# Pairing with Two Exposed Strands: A Minibinder for a Phosphatase-Family Protein

The target is an endonuclease/exonuclease/phosphatase family protein from *Parabacteroides distasonis*; enzymes of this family typically cleave phosphate ester bonds. The chosen site poses a mixed chemical problem. It offers two strands whose backbones can pair with strands from a partner, and between and around them lie greasy side chains, aromatic rings and many charged groups, a good share of them acidic. A binder must satisfy the backbones, cover the greasy parts and place its own charges sensibly.

The sequence of the target, or of the domain modelled here, is: MSLPGKEEPRVLLCLEYKDYILFNTHFSLDKESRIESIKVINQIATEYDKPIIITGDFNMTPGSNEFEAMKSKWQLLSDPSIKTYPADRPRLRLDYIYGDMKKNFKVTKDVVVDVMSSDHLPLYIDVEF

The 63-residue minibinder that served as the starting point is: MKVRIYVRQDFDQASVRTPAEYRRLARNGVRHLAKNYGGDNRPVRILIFDAKTGRVLWRREFQ

This is the structural model for those sequences.
């Protein structure tokens, strides 16, 4: 069996709302592919004038090259010190919520939910912008 | 504006990774798709891009 993510198509979901845009993605387990996806996402983001929030499983940890690469265009809206994976014994932070650097976001709630609905813990934020 | 933004709200799914998985969620209606990721169930447009090339793989508009 091939490694997950390396053989699977990678997609960016774009939910465009009247006043903002929500991206969602699930990055590959392959580092080069994650870096490439960041470049593509940054390119796609240039097509919009609305505030953008991006969510997902980025398969990257704080301090990695790809985590640092995100900082050029995106501000982290969720606390990266709270682990999300594996759900039953969290040791890694792999899941994040970002906002584009051009907008002021005020996070009023930031929650990692302790439920076993998945092998990753779910999370949410409340945000004003 | 004020919104709630989610990662992995759907209890019986780990993560949606492929174009087929996103299209399946979209066939159940825009509310099902949007509910998994954000608090506003009324998007004006949904696009799925190839994350490697930036090509549009699927599109639906609502008015």
């Amino acid at each position: 069996m091939s490694l997950p993510g390396k053989e699977e198509p990678r997609v960016l979901l774009c939910l465009e709302y009247k006043d903002y845009i929500l991206f969602n993605t699930h990055f590959s387990l392959d580092k080069e592919s994650r870096i490439e996806s960041i470049k593509v996402i940054n390119q796609i983001a240039t097509e919009y004038d609305k505030p953008i929030i991006i969510t997902g499983d980025f398969n990257m940890t704080p301090g990695s090259n790809e985590f640092e690469a995100m900082k050029s265009k995106w501000q982290l809206l969720s606390d990266p010190s709270i682990k999300t994976y594996p759900a039953d014994r969290p040791r890694l932070r792999l899941d994040y919520i970002y906002g584009d650097m051009k907008k002021n976001f005020k996070v009023t709630k930031d929650v990692v939910v302790d439920v076993m609905s998945s092998d990753h813990l779910p999370l949410y934020i409340d945000v004003e912008f | 504006m004020k919104v709630r933004i989610y990662v992995r709200q759907d209890f019986d799914q780990a993560s949606v990774r492929t174009p087929a998985e996103y299209r399946r969620l979209a066939r159940n209606g825009v509310r099902h798709l949007a509910k998994n990721y954000g608090g506003d169930n009324r998007p004006v447009r949904i696009l799925i891009f190839d994350a490697k090339t930036g090509r549009v793989l699927w599109r639906r508009e609502f008015q």

The structures were predicted, and the binding outcomes were judged from those predicted interfaces; nothing was measured. Each mutant was built on the incumbent, the best design so far, and replaced it only if its predicted binding was better.

In the starting model, the binder's strand 1 ran along target residues Leu123 to Phe129, and its strand 3 paired with target residues Leu12 to Glu16. Helix 2 and several loops filled in around them.

## The His26 edge and the neighboring strand

The first mutant carried R17K, in the loop leading into helix 2. As for R17K, the modelled binder ended up binding about as well as before. Arg17 had rested against the target's His26. Lys17 kept that contact and also reached the target's Arg10, a residue of like charge. The swap preserved a long, positive side chain, which probably explains why so little changed. The incumbent stayed as it was.

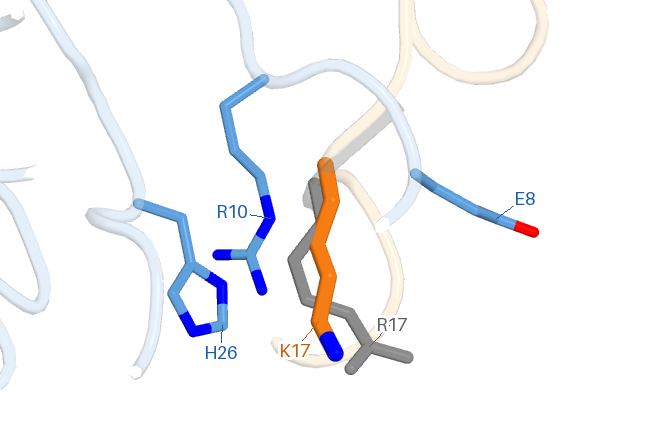
Close-up of R17K beside Glu8, Arg10 and His26 of the target, with the old side chain in gray, the new one in orange and the target's residues in blue. Each close-up shows one of several predicted models, with close polar atoms joined by dashes; the text follows the consensus of the predictions, so the two can differ.

D40N changed a loop residue on the binder's other side, removing a negative charge while keeping nearly the same shape. The binder with D40N was predicted to match the incumbent, which was retained. Both Asp40 and Asn40 touched the target's Tyr17 and made a hydrogen bond to it through the binder's own backbone. Since that bond does not depend on the side chain, the charge was probably of little consequence here.

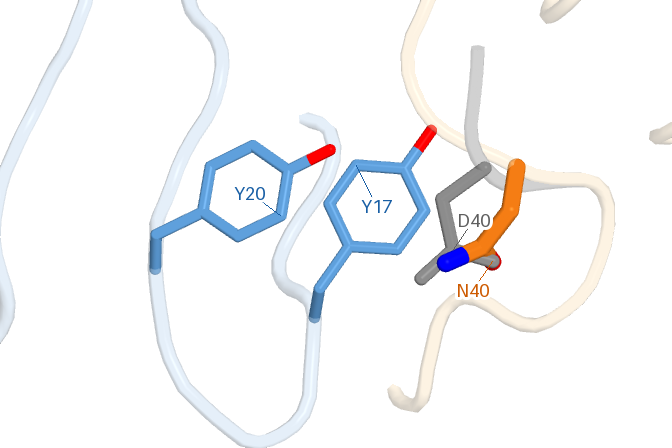
Close-up of D40N near Tyr17 and Tyr20 of the target.

L47S replaced a greasy residue in the middle of strand 3 with a small polar one. According to the prediction, the L47S variant bound the target no differently from the incumbent, so Leu47 remained. Residue 47 was joined to the target's Cys14 by a hydrogen bond between backbones, and Ser47 kept it. The likely lesson is that this position contributes through its backbone more than its side chain.

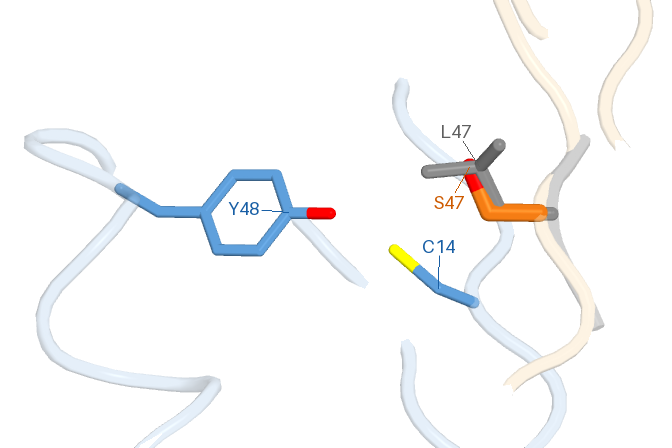
Close-up of L47S near Cys14 and Tyr48 of the target.

## Helix 1, the Ser33 side and the greasy center

The next mutant combined F11L + K52E, the first change in helix 1 and the second in the loop after strand 3. What the pair did to predicted binding, relative to the incumbent, was essentially nothing, and neither change was kept. Phe11 had only grazed the target's Ser117 and Ser118, and Leu11 had no lasting contact. Lys52 had hovered near the target's Glu36 and Val40, whereas Glu52 formed a hydrogen bond with the target's Ser33. A single polar contact at the rim may simply be worth little, though the paired changes could also have offset each other.

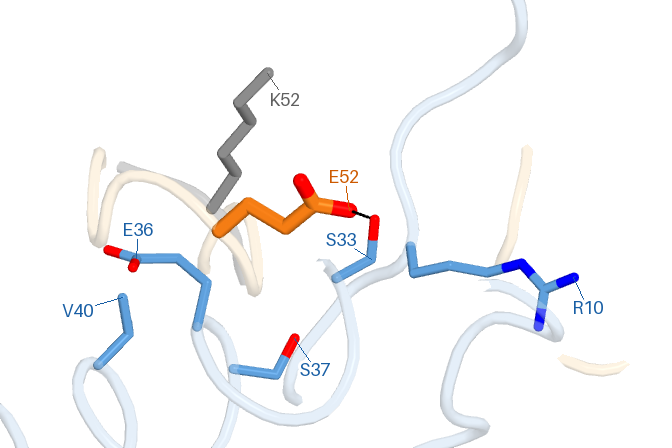
Close-up of K52E near Arg10, Ser33, Glu36, Ser37 and Val40 of the target.

F11Y returned to the same helix 1 position, this time keeping the aromatic ring and adding a hydroxyl group. As for F11Y, the binder was expected to end up binding about as well as before, and the incumbent stood. Tyr11 had no steady partner on the target. With so slight a contact to begin with, there was probably little for the new side chain to improve or spoil.

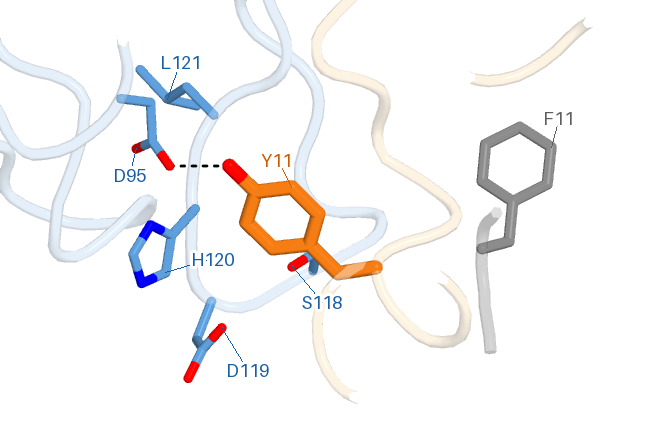
Close-up of F11Y, with the old binder laid onto the new pose, near Asp95, Ser118, Asp119, His120 and Leu121 of the target.

L33I exchanged one greasy side chain for another of the same size but different branching, in the loop after helix 2. The binder with L33I matched the incumbent in the prediction and was not carried forward. Leu33 had packed against the target's Leu13 and Leu15, while Ile33 only brushed Leu13. The loss of contact had no visible cost, perhaps because the position remained greasy beside greasy neighbors.

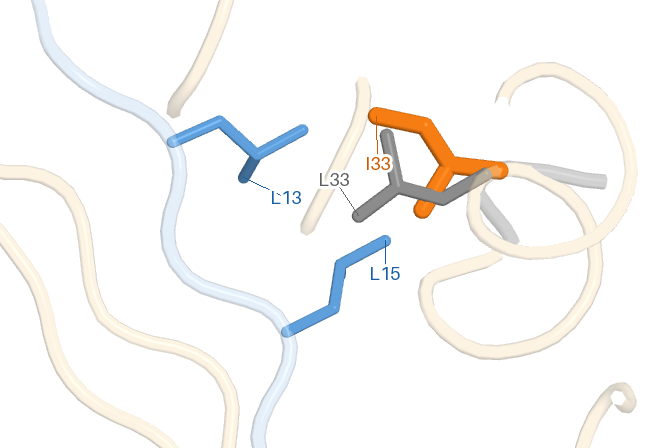
Close-up of L33I near Leu13 and Leu15 of the target.

## Around Arg10, and strand 3 again

R17V + H32K joined a second change at position 17 to one in helix 2. According to the prediction, the R17V + H32K variant bound the target no differently from the incumbent, which therefore stayed. Val17 gave up the packing of Arg17 on the target's His26 and came only lightly near Val11. Residue 32 had no steady contact with the target before or after. Together with R17K, this suggests that the His26 contact was not essential, although H32K was not tested separately.

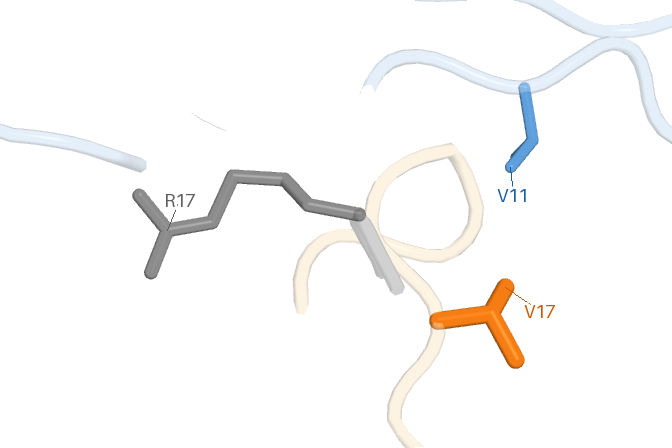
Close-up of R17V near Val11 of the target, with the old binder laid onto the new pose.

V16H altered the adjoining loop residue, trading a small greasy side chain for a polar ring. What V16H did to predicted binding, relative to the incumbent, was essentially nothing, so Val16 was retained. Val16 had skimmed the target's His26; His16 instead packed against the target's Arg10 and formed a hydrogen bond with it. The new polar contact may have done no more than replace the modest greasy one.

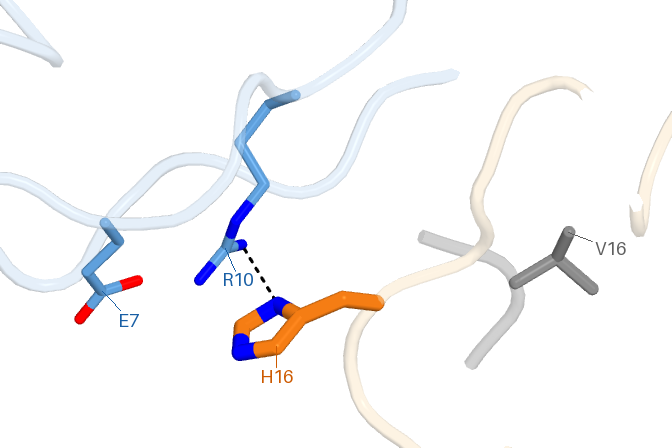
Close-up of V16H near Glu7 and Arg10 of the target, with the old binder laid onto the new pose.

L47M revisited the middle of strand 3 with a long, flexible, still greasy side chain. As for L47M, the modelled binder ended up binding about as well as before, and the incumbent was unchanged. Met47 kept the backbone hydrogen bond to the target's Cys14, just as Ser47 had. Small polar and long greasy side chains thus gave the same result, consistent with a position that acts mainly through its backbone.

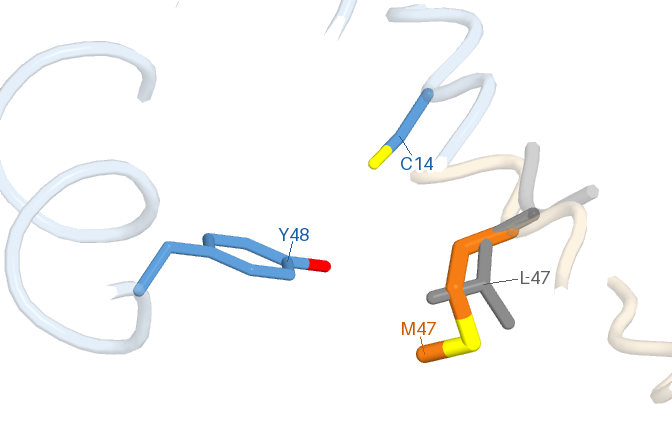
Close-up of L47M near Cys14 and Tyr48 of the target.

## The outer strand and the two ends of the interface

F62I replaced an aromatic residue with a smaller greasy one near the end of strand 4. The binder with F62I was predicted to match the incumbent, and Phe62 remained. Neither side chain had a steady contact with the target. A conservative change at a site away from the interface would be expected to have little direct effect.

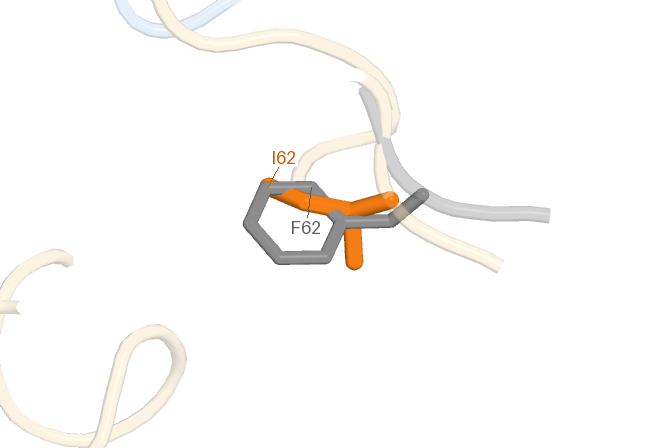
Close-up of F62I, where no target residue lies close enough to be drawn.

R4S + A51I changed one residue in strand 1 and another in the loop after strand 3. According to the prediction, the R4S + A51I variant bound the target no differently from the incumbent, and both changes were dropped. Arg4 had formed a salt bridge with the target's Asp126; Ser4 kept only a hydrogen bond to it. Ile51 preserved Ala51's backbone bond to the target's Arg10 and spread onto Leu12, Phe27, Ser37 and Ile41. Greasy contact gained at one end may have offset charge pairing lost at the other, but the mutant cannot separate the two.

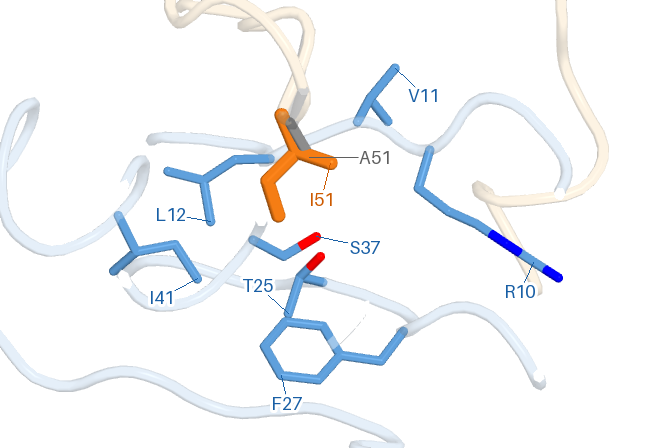
Close-up of A51I near Arg10, Val11, Leu12, Thr25, Phe27, Ser37 and Ile41 of the target.

L57F placed a larger, aromatic side chain in strand 4. What L57F did to predicted binding, relative to the incumbent, was essentially nothing, so Leu57 was kept. Leu57 had come only lightly near the target's Val11, whereas Phe57 packed against it. Elsewhere, however, Arg8 lost its contact with the target's Pro122 and Leu33 its contact with Leu15, which may have balanced the local gain.

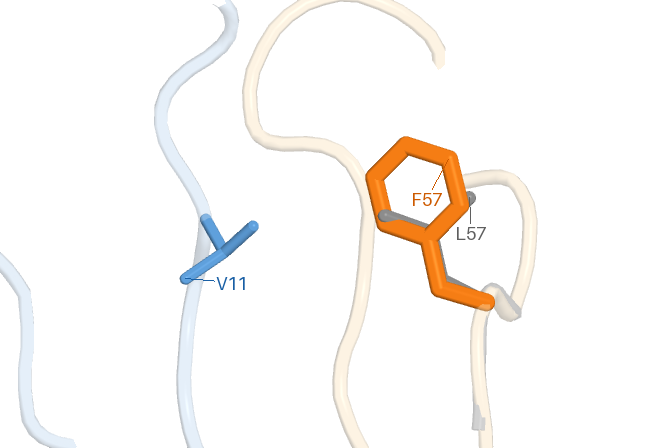
Close-up of L57F near Val11 of the target.

S15M put a long greasy side chain in the loop after helix 1. As for S15M, the binder was predicted to end up binding about as well as before, and the incumbent held. Neither Ser15 nor Met15 had a steady partner on the target. Extra greasy surface probably brings little when it finds nothing to cover.

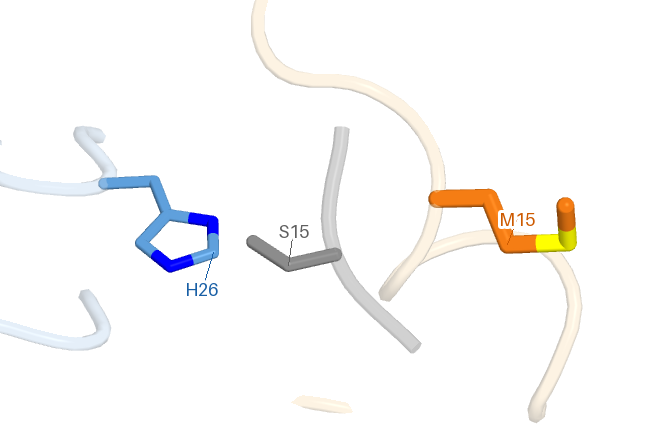
Close-up of S15M near His26 of the target.

F11V tried a short, branched greasy residue at the helix 1 position already changed to Leu and Tyr. The binder with F11V matched the incumbent in the prediction, leaving Phe11 in place. Val11 lost even the faint touch on the target's Ser117 and Ser118. Three different replacements now pointed to the same inference: this side chain matters little to the modelled interface.

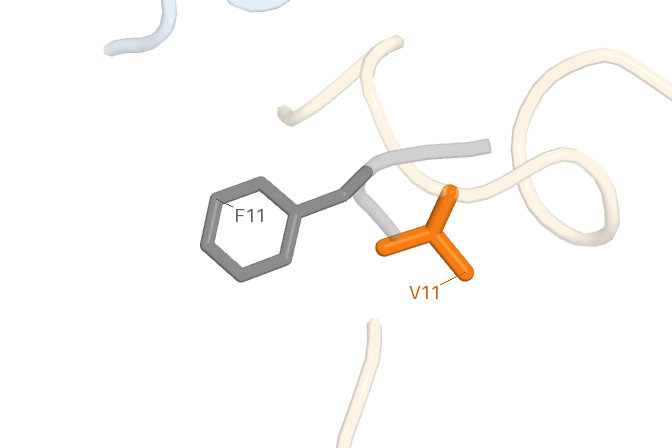
Close-up of F11V, with the old binder laid onto the new pose and no target residue close enough to be drawn.

## Tyr124 and the Ser117 loop

Y6R + Q13R introduced two arginines, one in strand 1 and one in helix 1. According to the prediction, the Y6R + Q13R variant bound the target better than the incumbent, so it became the new incumbent and both changes were carried forward. Arg6 still packed on the target's Tyr124, as Tyr6 had, and its backbone gained a hydrogen bond to Thr55. Arg13 packed on the target's Ser117, where Gln13 had only lightly touched Ser118. Added positive charge probably suits a site with several acidic residues, but the gain cannot be divided between the two changes.

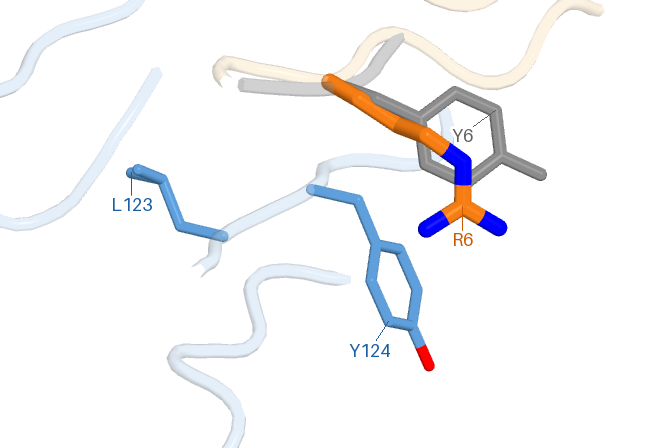
Close-up of Y6R near Leu123 and Tyr124 of the target.

## The Arg10 loop and helix 2

A51D + G54D placed two negative charges in the loop after strand 3, now alongside Arg6 and Arg13. What A51D + G54D did to predicted binding, relative to the incumbent, was reduce it by a large margin; both changes were rejected. Asp51 formed a salt bridge with the target's Arg10, but the backbone bond that Ala51 had made to the same residue was gone. Asp54 packed on the target's Lys39 and Val40, yet sat close to the like-charged Glu36. The whole pose shifted, and contacts from strand 1 to Leu22 and Thr55 disappeared. Lost backbone pairing may be the main cause, though neither change was isolated.

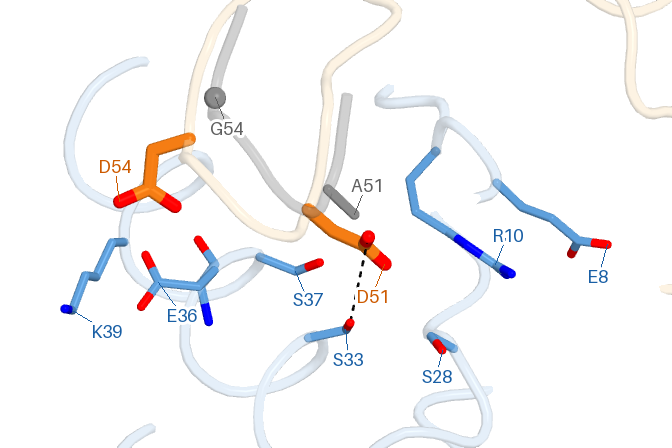
Close-up of A51D + G54D near Glu8, Arg10, Ser28, Ser33, Glu36, Ser37 and Lys39 of the target, with the old binder laid onto the new pose.

Y22W + D50P combined a larger aromatic residue in helix 2 with a proline at the end of strand 3. As for Y22W + D50P, the modelled binder ended up binding worse, and the incumbent kept Tyr22 and Asp50. Tyr22 had packed on the target's Val11 and Leu13 and formed a hydrogen bond with Asn24. Trp22 kept only Leu13. Pro50 still came only lightly near Arg10 and Val40, and now Val11, while strand 1 lost its contacts with Thr55. Trp22's loss of a polar partner may have contributed, but the share owed to Pro50 is unknown.

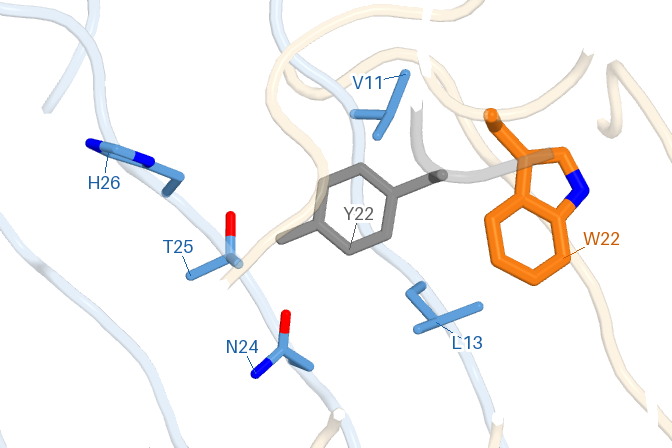
Close-up of Y22W near Val11, Leu13, Asn24, Thr25 and His26 of the target.

Y22R replaced the same helix 2 tyrosine with a long, positively charged residue. The binder with Y22R outbound the incumbent in the prediction and took its place. Arg22 itself had no steady contact with the target, so Tyr22's packing and its bond to Asn24 were lost without replacement. Elsewhere, Arg13 gained a salt bridge with the target's Asp119, and Val16 packed on Val11. That new charge pairing may have helped, but the contacts do not show how residue 22 brought it about.

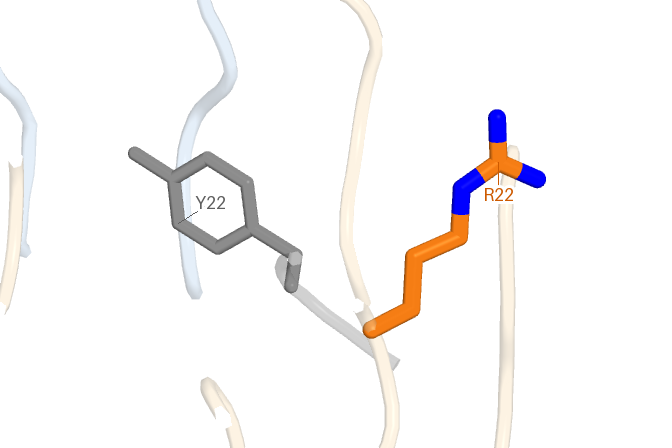
Close-up of Y22R, with the old binder laid onto the new pose and no target residue close enough to be drawn.

## The resulting complex

The best design overall carried Y6R + Q13R + Y22R, and its predicted binding was far better than that of the starting design. Its sequence is: MKVRIRVRQDFDRASVRTPAERRRLARNGVRHLAKNYGGDNRPVRILIFDAKTGRVLWRREFQ

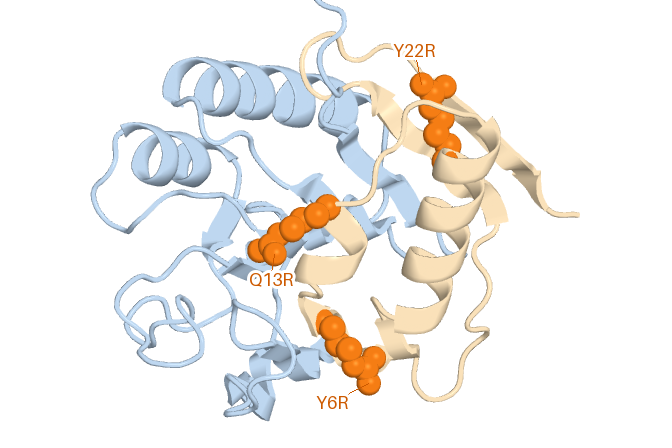
The whole final complex, with the target in pale blue, the binder in pale orange, and the changed side chains Arg6, Arg13 and Arg22 as orange spheres.

## What this target wants from a binder

Above all, the predictions favor a binder that pairs its backbone with both exposed target strands. In the final model, Met1, Val3, Ile5 and Val7 of the binder lined up with Leu123 to Phe129 of the target, while Val44, Arg45, Leu47 and Phe49 did the same with Leu12 to Glu16. Greasy side chains suit the inward-facing positions: Ile5 met Leu22, Ile53 and Ile97 of the target, and Ile48 met Val11 and Leu13. At position 47, by contrast, Leu, Ser and Met were predicted to be equivalent as long as the backbone bond remained.

Positive charge is the second theme. Arg4 and Arg45 of the binder formed salt bridges with the target's Asp126 and Glu16, and Arg13 with Asp119. Arginine at positions 6 and 13 was favored as a pair, not proven for each alone. Arg4 may be replaceable, since R4S did no visible harm, but it was tested only alongside A51I.

At position 22, Arg was favored over Tyr even without a contact of its own, and Trp fared worse in company with D50P. A larger aromatic residue there is therefore a doubtful choice. At position 51, a small or greasy residue that keeps the backbone bonded to the target's Arg10 appears sound. Negative charges at 51 and 54 together are best avoided, although which of them did the damage remains open.

Finally, positions 11 and 17 tolerated every replacement tried, as did 15, 33 and 62 the single one each received. The predictions favor leaving such places for other needs, and spending design effort on the paired strands and the acidic patches beside them.